Side-chain swaps in an antibody Fv against an acyl carrier protein

Target, an acyl carrier protein from Rhizosoleniaceae: MSLILQEVQEILSYQFSLKKTEIQPETKFELELGADSRDLLELMAAFEITFDIEIEYEDVVHIITVQDAIDYIEKKKIARDDLYKNLG

Starting Fv: VH: QVQLVQSGAEVKKPGASVKLSCKASGFRFGMSIISWVRQAPGQGLEWMGEIVILFDTKNYAQKFQGRVTITADTSTSTAYMELSSLRSEDTAVYYCARILQYVEDGGGLYPTGAFDSWGQGTLVTVSS VL: DIQMTQSPSSLSASVGDKVTITCHASQGISNRLAWYQQKPGKAPKPLIYAASILESGVPSRFSGGGSGADYTLTISSLQPEDFATYYCQQAYGTSTTFGQGTKVEIK

The two are predicted to dock like this:
Amino acid sequence: MSLILQEVQEILSYQFSLKKTEIQPETKFELELGADSRDLLELMAAFEITFDIEIEYEDVVHIITVQDAIDYIEKKKIARDDLYKNLG
Amino acid sequence: QVQLVQSGAEVKKPGASVKLSCKASGFRFGMSIISWVRQAPGQGLEWMGEIVILFDTKNYAQKFQGRVTITADTSTSTAYMELSSLRSEDTAVYYCARILQYVEDGGGLYPTGAFDSWGQGTLVTVSS
Amino acid sequence: DIQMTQSPSSLSASVGDKVTITCHASQGISNRLAWYQQKPGKAPKPLIYAASILESGVPSRFSGGGSGADYTLTISSLQPEDFATYYCQQAYGTSTTFGQGTKVEIK
Repeated sequence: MSLILQEVQEILSYQFSLKKTEIQPETKFELELGADSRDLLELMAAFEITFDIEIEYEDVVHIITVQDAIDYIEKKKIARDDLYKNLG
Repeated sequence: QVQLVQSGAEVKKPGASVKLSCKASGFRFGMSIISWVRQAPGQGLEWMGEIVILFDTKNYAQKFQGRVTITADTSTSTAYMELSSLRSEDTAVYYCARILQYVEDGGGLYPTGAFDSWGQGTLVTVSS
Repeated sequence: DIQMTQSPSSLSASVGDKVTITCHASQGISNRLAWYQQKPGKAPKPLIYAASILESGVPSRFSGGGSGADYTLTISSLQPEDFATYYCQQAYGTSTTFGQGTKVEIK
């Protein structure tokens, strides 16, 4: 289980009052957790803070499952780390 | 710094409408939730509704459903609230406020739904 | 809507007193509760988020507690600048509601 998955499970477990075992990579935020627009925006904010990344507005529509979030976070962390190398 | 700067005071007659503005700066407006809260003279705080700007989702208090319209313009970082069919009991100070989505404490993140930044308020007076 | 009932509606206290304000929700709200201070002619100022977490710059004499449907704001040693009206706010649902307020006055 990746460290990113563990952190995402922690955030979701608290926000939706769920056990971590109820949260799997294939879990859908809207259809399975009942996330509304406020919930989704709050999740994006929590991910930005937790992983020190910036989520682009146009990318949010593609983050449907827990695995989508993990993949996106990993991509943004790699891009952030590459930017830091180039700055110095 | 986070700022919310509201439009100036309004005087209206019963039956008219009012549209207030709230210009934001110092944060990512498109990733925010803006609420409108009013306070009649000598009274408490009353939530009117909100806009989840990224999704253009509006949630209104039941009392105001049908009379309130909340919108946002991301190009100017400005939220708006329009209240129609004004009555004397709509005389109040109207605030816009930003939701703080999470607060950090002891390494944990906790959702708040609370208002960390408030505009200065706009007095709307409805009199015949 | 979730109704929020504050007690007391007002109180008189002296500098140095311990002050406790309570807020009762008509259902459980999972610690999604905030406290605000408001002085006349000013916008409300946030004090406490998530029932117990202080806003940056708020003095440590302020504390929040409670769970479920019942919450408290405590001022351990009242100062002259603390005479104000205090509001609780629930943020559990898509609709938010405030308590009616508690006015803290100098005795």

The site is mostly helical. Target L40, L41, M44, A45, A46, I49, Y57 and V60 offer nonpolar surface, set among polar Q15 and S37, basic R38, and acidic D36, D39, E42, E48 and E54. Binder residues are marked VH or VL, numbered sequentially along each chain. Every structure and outcome here is a computed prediction, with nothing measured at the bench.

The starting Fv is the first reference. Each round modifies the reference, and its swaps carry forward only if the variant ranks higher.

Round 1, VH R28->Y/F55->M/L109->H, ranks far lower. In the reference, VH R28 forms a salt bridge with target E48, VH F55 rests on target S37, L40 and V60, and VH L109 covers target A46 and I49. The swaps disturb all three heavy-chain CDRs at once, and the variant cannot be placed reliably on the target, so no single swap takes the blame.

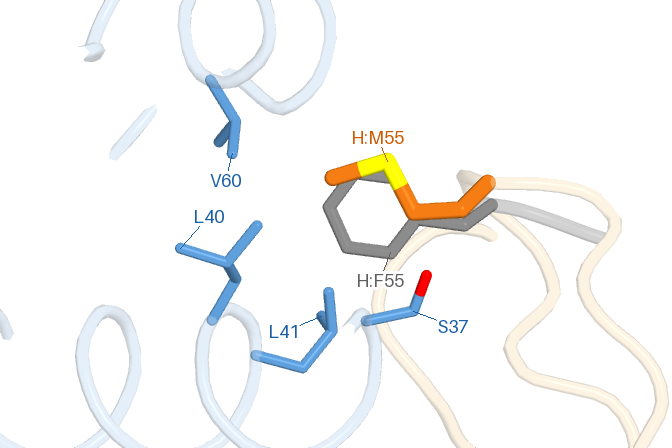
VH F55->M beside target S37, L40, L41 and V60, with the old side chain gray, the new one orange and the target blue. The close-ups each come from a single predicted structure, whose polar contacts are dashed; the text follows the consensus of the predictions, so the two can differ.

Round 2 tries VH R28->F alone, and the variant is expected to be a much weaker binder. The CDR-H1 arginine pairs with target E48, lies against target E54 and hydrogen bonds to the backbone of target I55. Phenylalanine trades all that for contact with target Y57. An uncharged ring apparently cannot replace a cationic hydrogen-bond donor at this acidic edge.

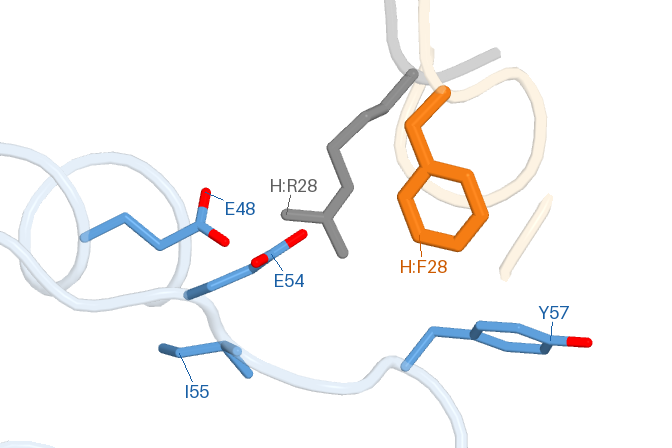
VH R28->F with target E48, E54, I55 and Y57.

In round 3, VH L109->I leaves the ranking about where it was. Leucine in CDR-H3 sits against target A46 and I49, while isoleucine only grazes those two and target T50. Looser packing costs little, which suggests this contact is a minor one. The reference keeps leucine.

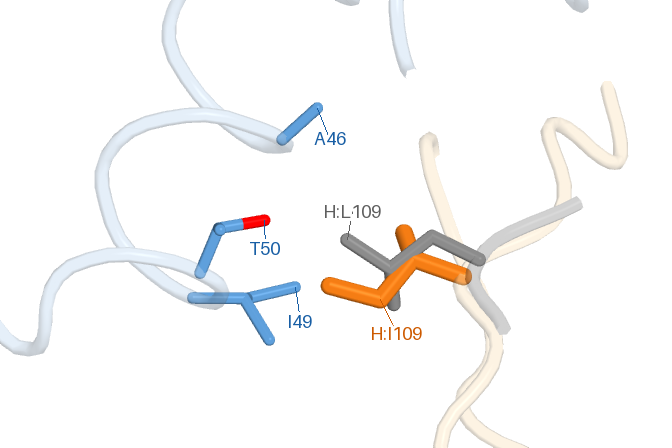
VH L109->I with target A46, I49 and T50.

Round 4 combines VH R28->K/F29->S/F55->S and ranks far lower. No dependable binding mode emerges. Lysine keeps the charge facing target E48 but offers fewer hydrogen-bond donors than arginine. The serines remove one ring that skims target Y57 and another that covers target L40 and V60. Any of these losses could contribute.

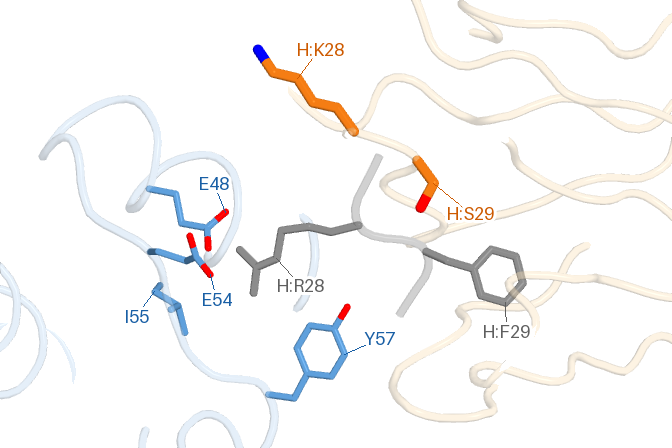
VH R28->K/F29->S laid onto the reference pose, with target E48, E54, I55 and Y57.

With VH M31->R/V52->W/G113->D, round 5 is expected to be a far weaker binder. VH M31 and V52 both lean on target L41 in the reference, and VH G113 just reaches target R38. The variant's placement is too uncertain to read. A charge and a bulky indole plausibly fit poorly around that leucine, though the aspartate could also upset CDR-H3.

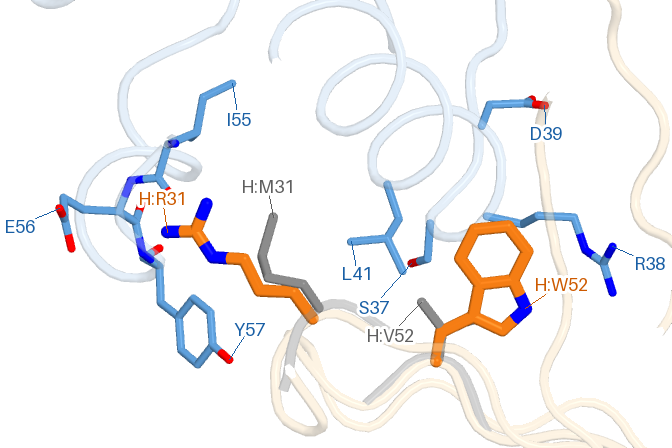
VH M31->R/V52->W laid onto the reference pose, near target S37, R38, L41 and Y57.

Round 6, VH S32->M/Y102->G/G113->M, ranks lower. Glycine gives up the tyrosine's hydrogen bond to target Q15 and its packing against target E42 and A46. VH M113 now meets target R38 and E42, while VH M32, like the serine, only brushes target L41. Target R38 gains other partners too, but CDR-H2 loses packing against target V60 and S37. The gains seem not to cover the losses.

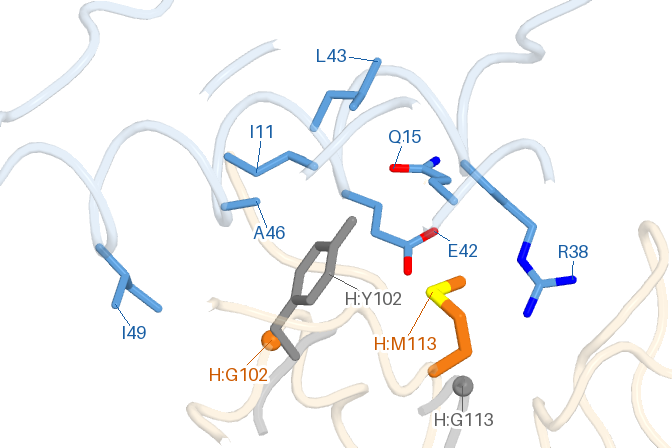
VH Y102->G/G113->M near target Q15, R38, E42 and A46.

Round 7 makes the single swap VH Q101->V and is expected to be a stronger binder. Both side chains lie against target E42 and A45, so the contacts alone do not explain the gain. A compact nonpolar group may suit the helix surface near the alanine better than a flexible amide that must shed water. This variant becomes the reference.

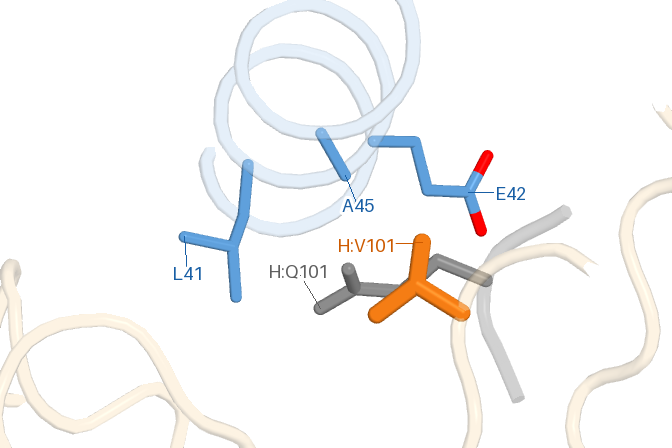
VH Q101->V with target L41, E42 and A45.

For round 8, VH L54->Y/T57->L/G113->V ranks far lower. In the reference, VH L54 nestles among target L41, Y57 and V60, VH T57 hydrogen bonds to target S37, and VH G113 sits at the fringe of target R38. The variant has no trustworthy pose. Leucine lacks the bonding hydroxyl, and the other two swaps add bulk, so lost polarity and crowding are both possible causes.

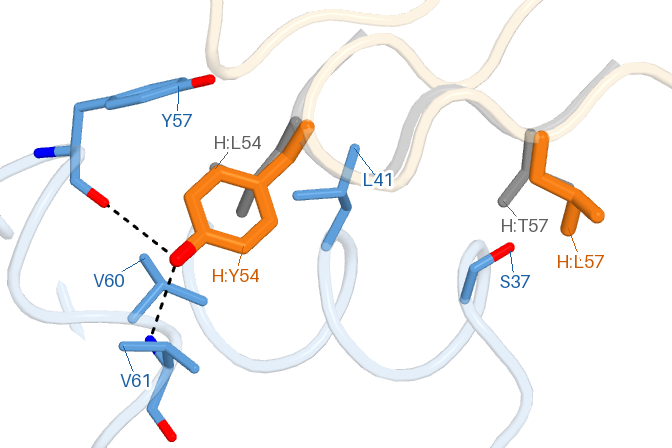
VH L54->Y/T57->L near target S37, L41, Y57 and V60.

Round 9 joins VH V52->I/P111->T with VL I29->R and ranks higher. VH I52 keeps target S37 and L41 and extends to target R38. VH T111 lies on target E42, where proline had met target Y14. VL position 29 has no lasting contact before or after. Elsewhere, VH R28 adds a salt bridge to target E54 and VH M31 reaches target M44, while VH L109 leaves target A46. Better packing and charge pairing may both help, but the credit cannot be divided. All three swaps carry forward.

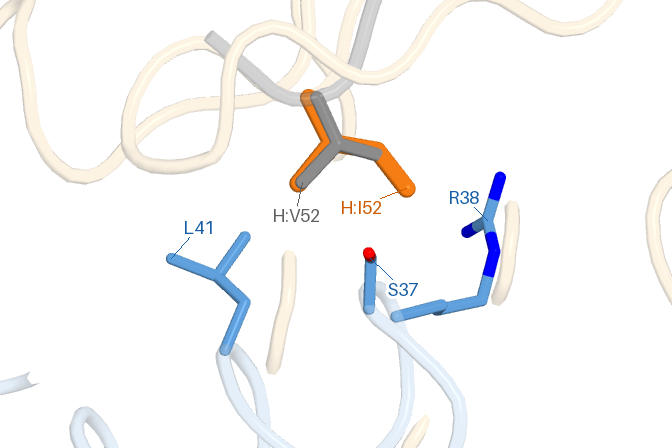
VH V52->I with target S37, R38 and L41.

VH L109->P, in round 10, is expected to give a weaker binder. Proline contacts target A46 in place of the leucine's target I49. Some packing appears elsewhere, but VH Y102 loses its hydrogen bond and packing with target E42, and VH M31 leaves target Y57. Proline restricts the backbone, and may reshape the loop in a way that suits its present neighbors poorly.

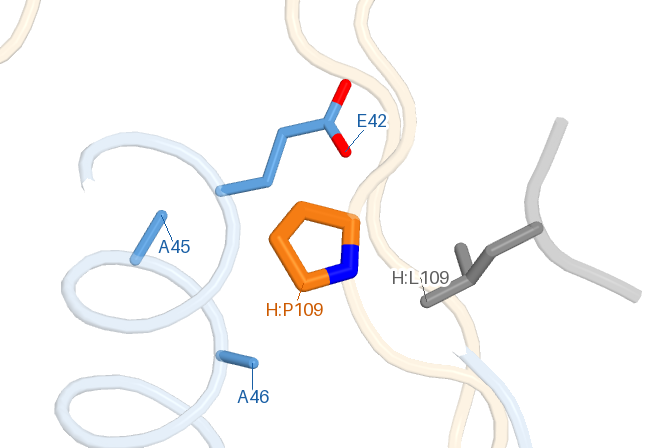
VH L109->P, the old binder laid onto the new pose, with target E42, A45 and A46.

Round 11, VH I52->V/L54->G/Y110->F, ranks lower. Valine keeps target S37 but lets go of target R38 and L41. Glycine leaves only a faint touch on target Y57, where leucine also covered target L41 and V60. Either ring at VH 110 merely skims target Y14. VH M31 comes off target L41 too, so thinner cover of this hydrophobic patch is a likely cause, alongside the lost salt bridge from VH R28 to target E54.

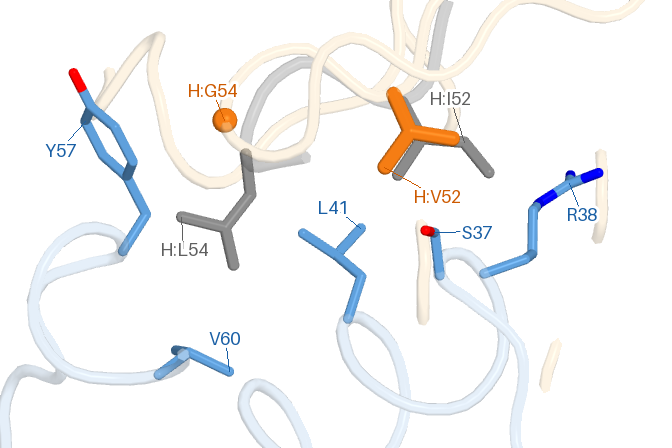
VH I52->V/L54->G with target S37, R38, L41, Y57 and V60.

In round 12, VH F29->E is expected to be a weaker binder. Phenylalanine hardly reaches target Y57 and glutamate holds no contact, yet the pose moves. VH G30 loses its backbone hydrogen bond to target Y57, and VH M31 slides from target L41 and Y57 to A45 and E48. The ring may support CDR-H1 from within, a job poorly suited to a carboxylate.

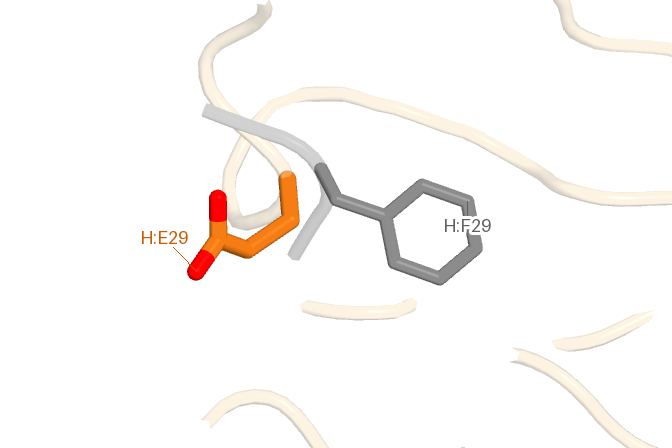
VH F29->E, with no target residue near enough to draw.

Round 13 tests VL N31->S, which ranks about level with the reference. Neither small polar side chain engages the target steadily from this CDR-L1 position, consistent with the lack of effect. Asparagine stays.

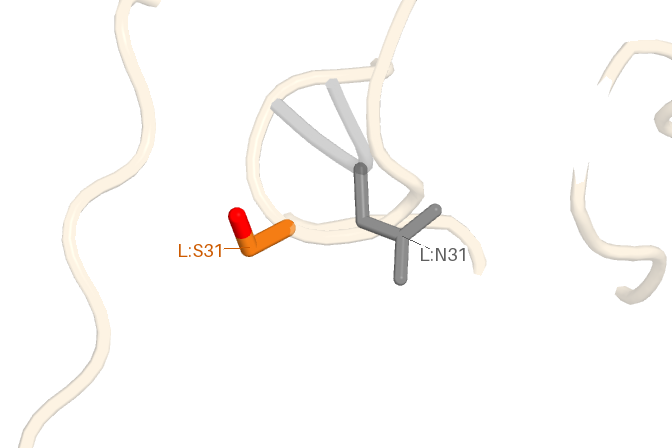
VL N31->S, with no target residue within drawing range.

Round 14 brings VH G30->I/Y102->R/L109->P and ranks higher. Isoleucine presses on target Y57, replacing glycine's backbone hydrogen bond. Arginine finds no stable partner, giving up the tyrosine's contacts with target Q15, E42, A45, A46 and I49, and proline only grazes target Q15. The pose shifts: VH M31 gains target A45 and E48, VH L54 gains target M44, and VH Y110 now lies over target Q15, A46 and I49.

VH Y110 thus appears to take over much of the surface that VH Y102 vacates. Proline alone ranks lower in round 10, so its effect may depend on its companions, or they may simply outweigh it. The three swaps enter the reference together.

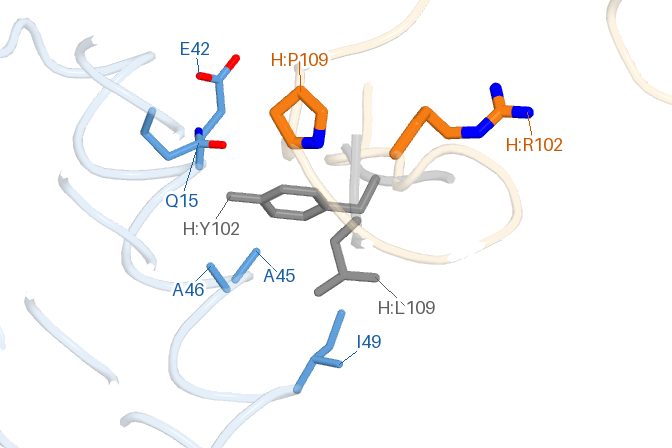
VH Y102->R/L109->P with target Q15, E42, A45, A46 and I49.

Round 15, VH Y110->F with VL A91->G/G93->S, makes no clear difference to the ranking. Phenylalanine retains the backbone hydrogen bond to target Q15 and the packing over target A46 and I49, suggesting that the tyrosine hydroxyl is dispensable. VL G91 drops a marginal contact with target R38, and VL S93 adds a hydrogen bond to target D36, with no net benefit. The reference is unchanged.

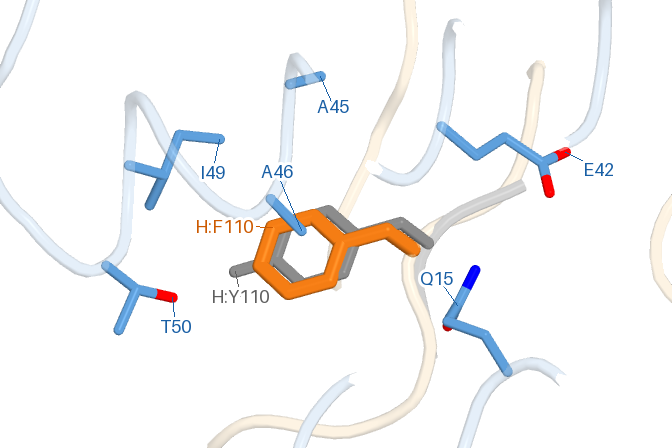
VH Y110->F near target Q15, A46 and I49.

Round 16 pairs VH L54->P with VL R32->K/G93->D and is expected to be a much weaker binder. Proline keeps target L41 but abandons target M44, Y57 and V60. VL R32, although close to the like charge of target R38, forms salt bridges with target D39 and E42, whereas lysine scarcely reaches E42. VL D93 gains a backbone hydrogen bond to target R38, while VH V101 and Y110 lose contacts. The missing packing and the missing salt bridges probably both matter.

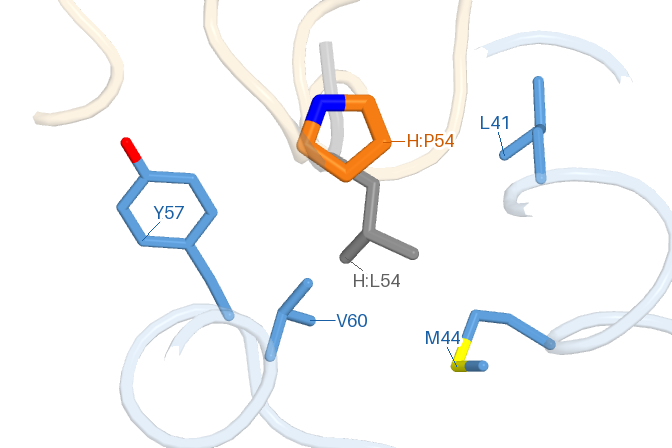
VH L54->P with target L41, M44, Y57 and V60.

The best design is the round 14 variant, which ranks far higher than the start and has a confidently predicted interface. It carries VH G30->I/V52->I/Q101->V/Y102->R/L109->P/P111->T and VL I29->R.

Final Fv: VH: QVQLVQSGAEVKKPGASVKLSCKASGFRFIMSIISWVRQAPGQGLEWMGEIIILFDTKNYAQKFQGRVTITADTSTSTAYMELSSLRSEDTAVYYCARILVRVEDGGGPYTTGAFDSWGQGTLVTVSS VL: DIQMTQSPSSLSASVGDKVTITCHASQGRSNRLAWYQQKPGKAPKPLIYAASILESGVPSRFSGGGSGADYTLTISSLQPEDFATYYCQQAYGTSTTFGQGTKVEIK

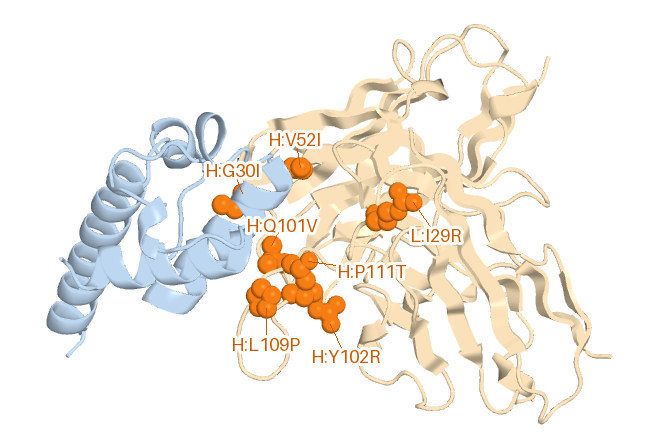
The whole final complex, target pale blue and binder pale orange, with side chains that differ from the start as orange spheres.

The predictions favor a nonpolar center over target L41 and its neighbors L40, M44, A45, Y57 and V60. VH I30, M31, I33, I52, L54, F55 and V101 supply it, mostly with medium-sized aliphatic side chains. Valine at VH 101 is the only gain traced to a single swap. The better designs also place a CDR-H3 aromatic ring over target A46 and I49, from VH 102 or VH 110 depending on the pose.

Around that center, the favored designs match the target's polar groups: VH R28 with target E48 and E54, VH E50 with target R38, VL R32 with target D39 and E42, and VH T57 with target S37. Of these, only the arginine at VH 28 is supported by a swap made in isolation.

The predictions argue against an aromatic at VH 28, an acid in place of VH F29, and proline at VH 109 on its own. Every variant that replaces VH L54 or F55 also ranks lower, though always with other swaps present, so keeping that leucine and phenylalanine on the hydrophobic patch is the cautious choice.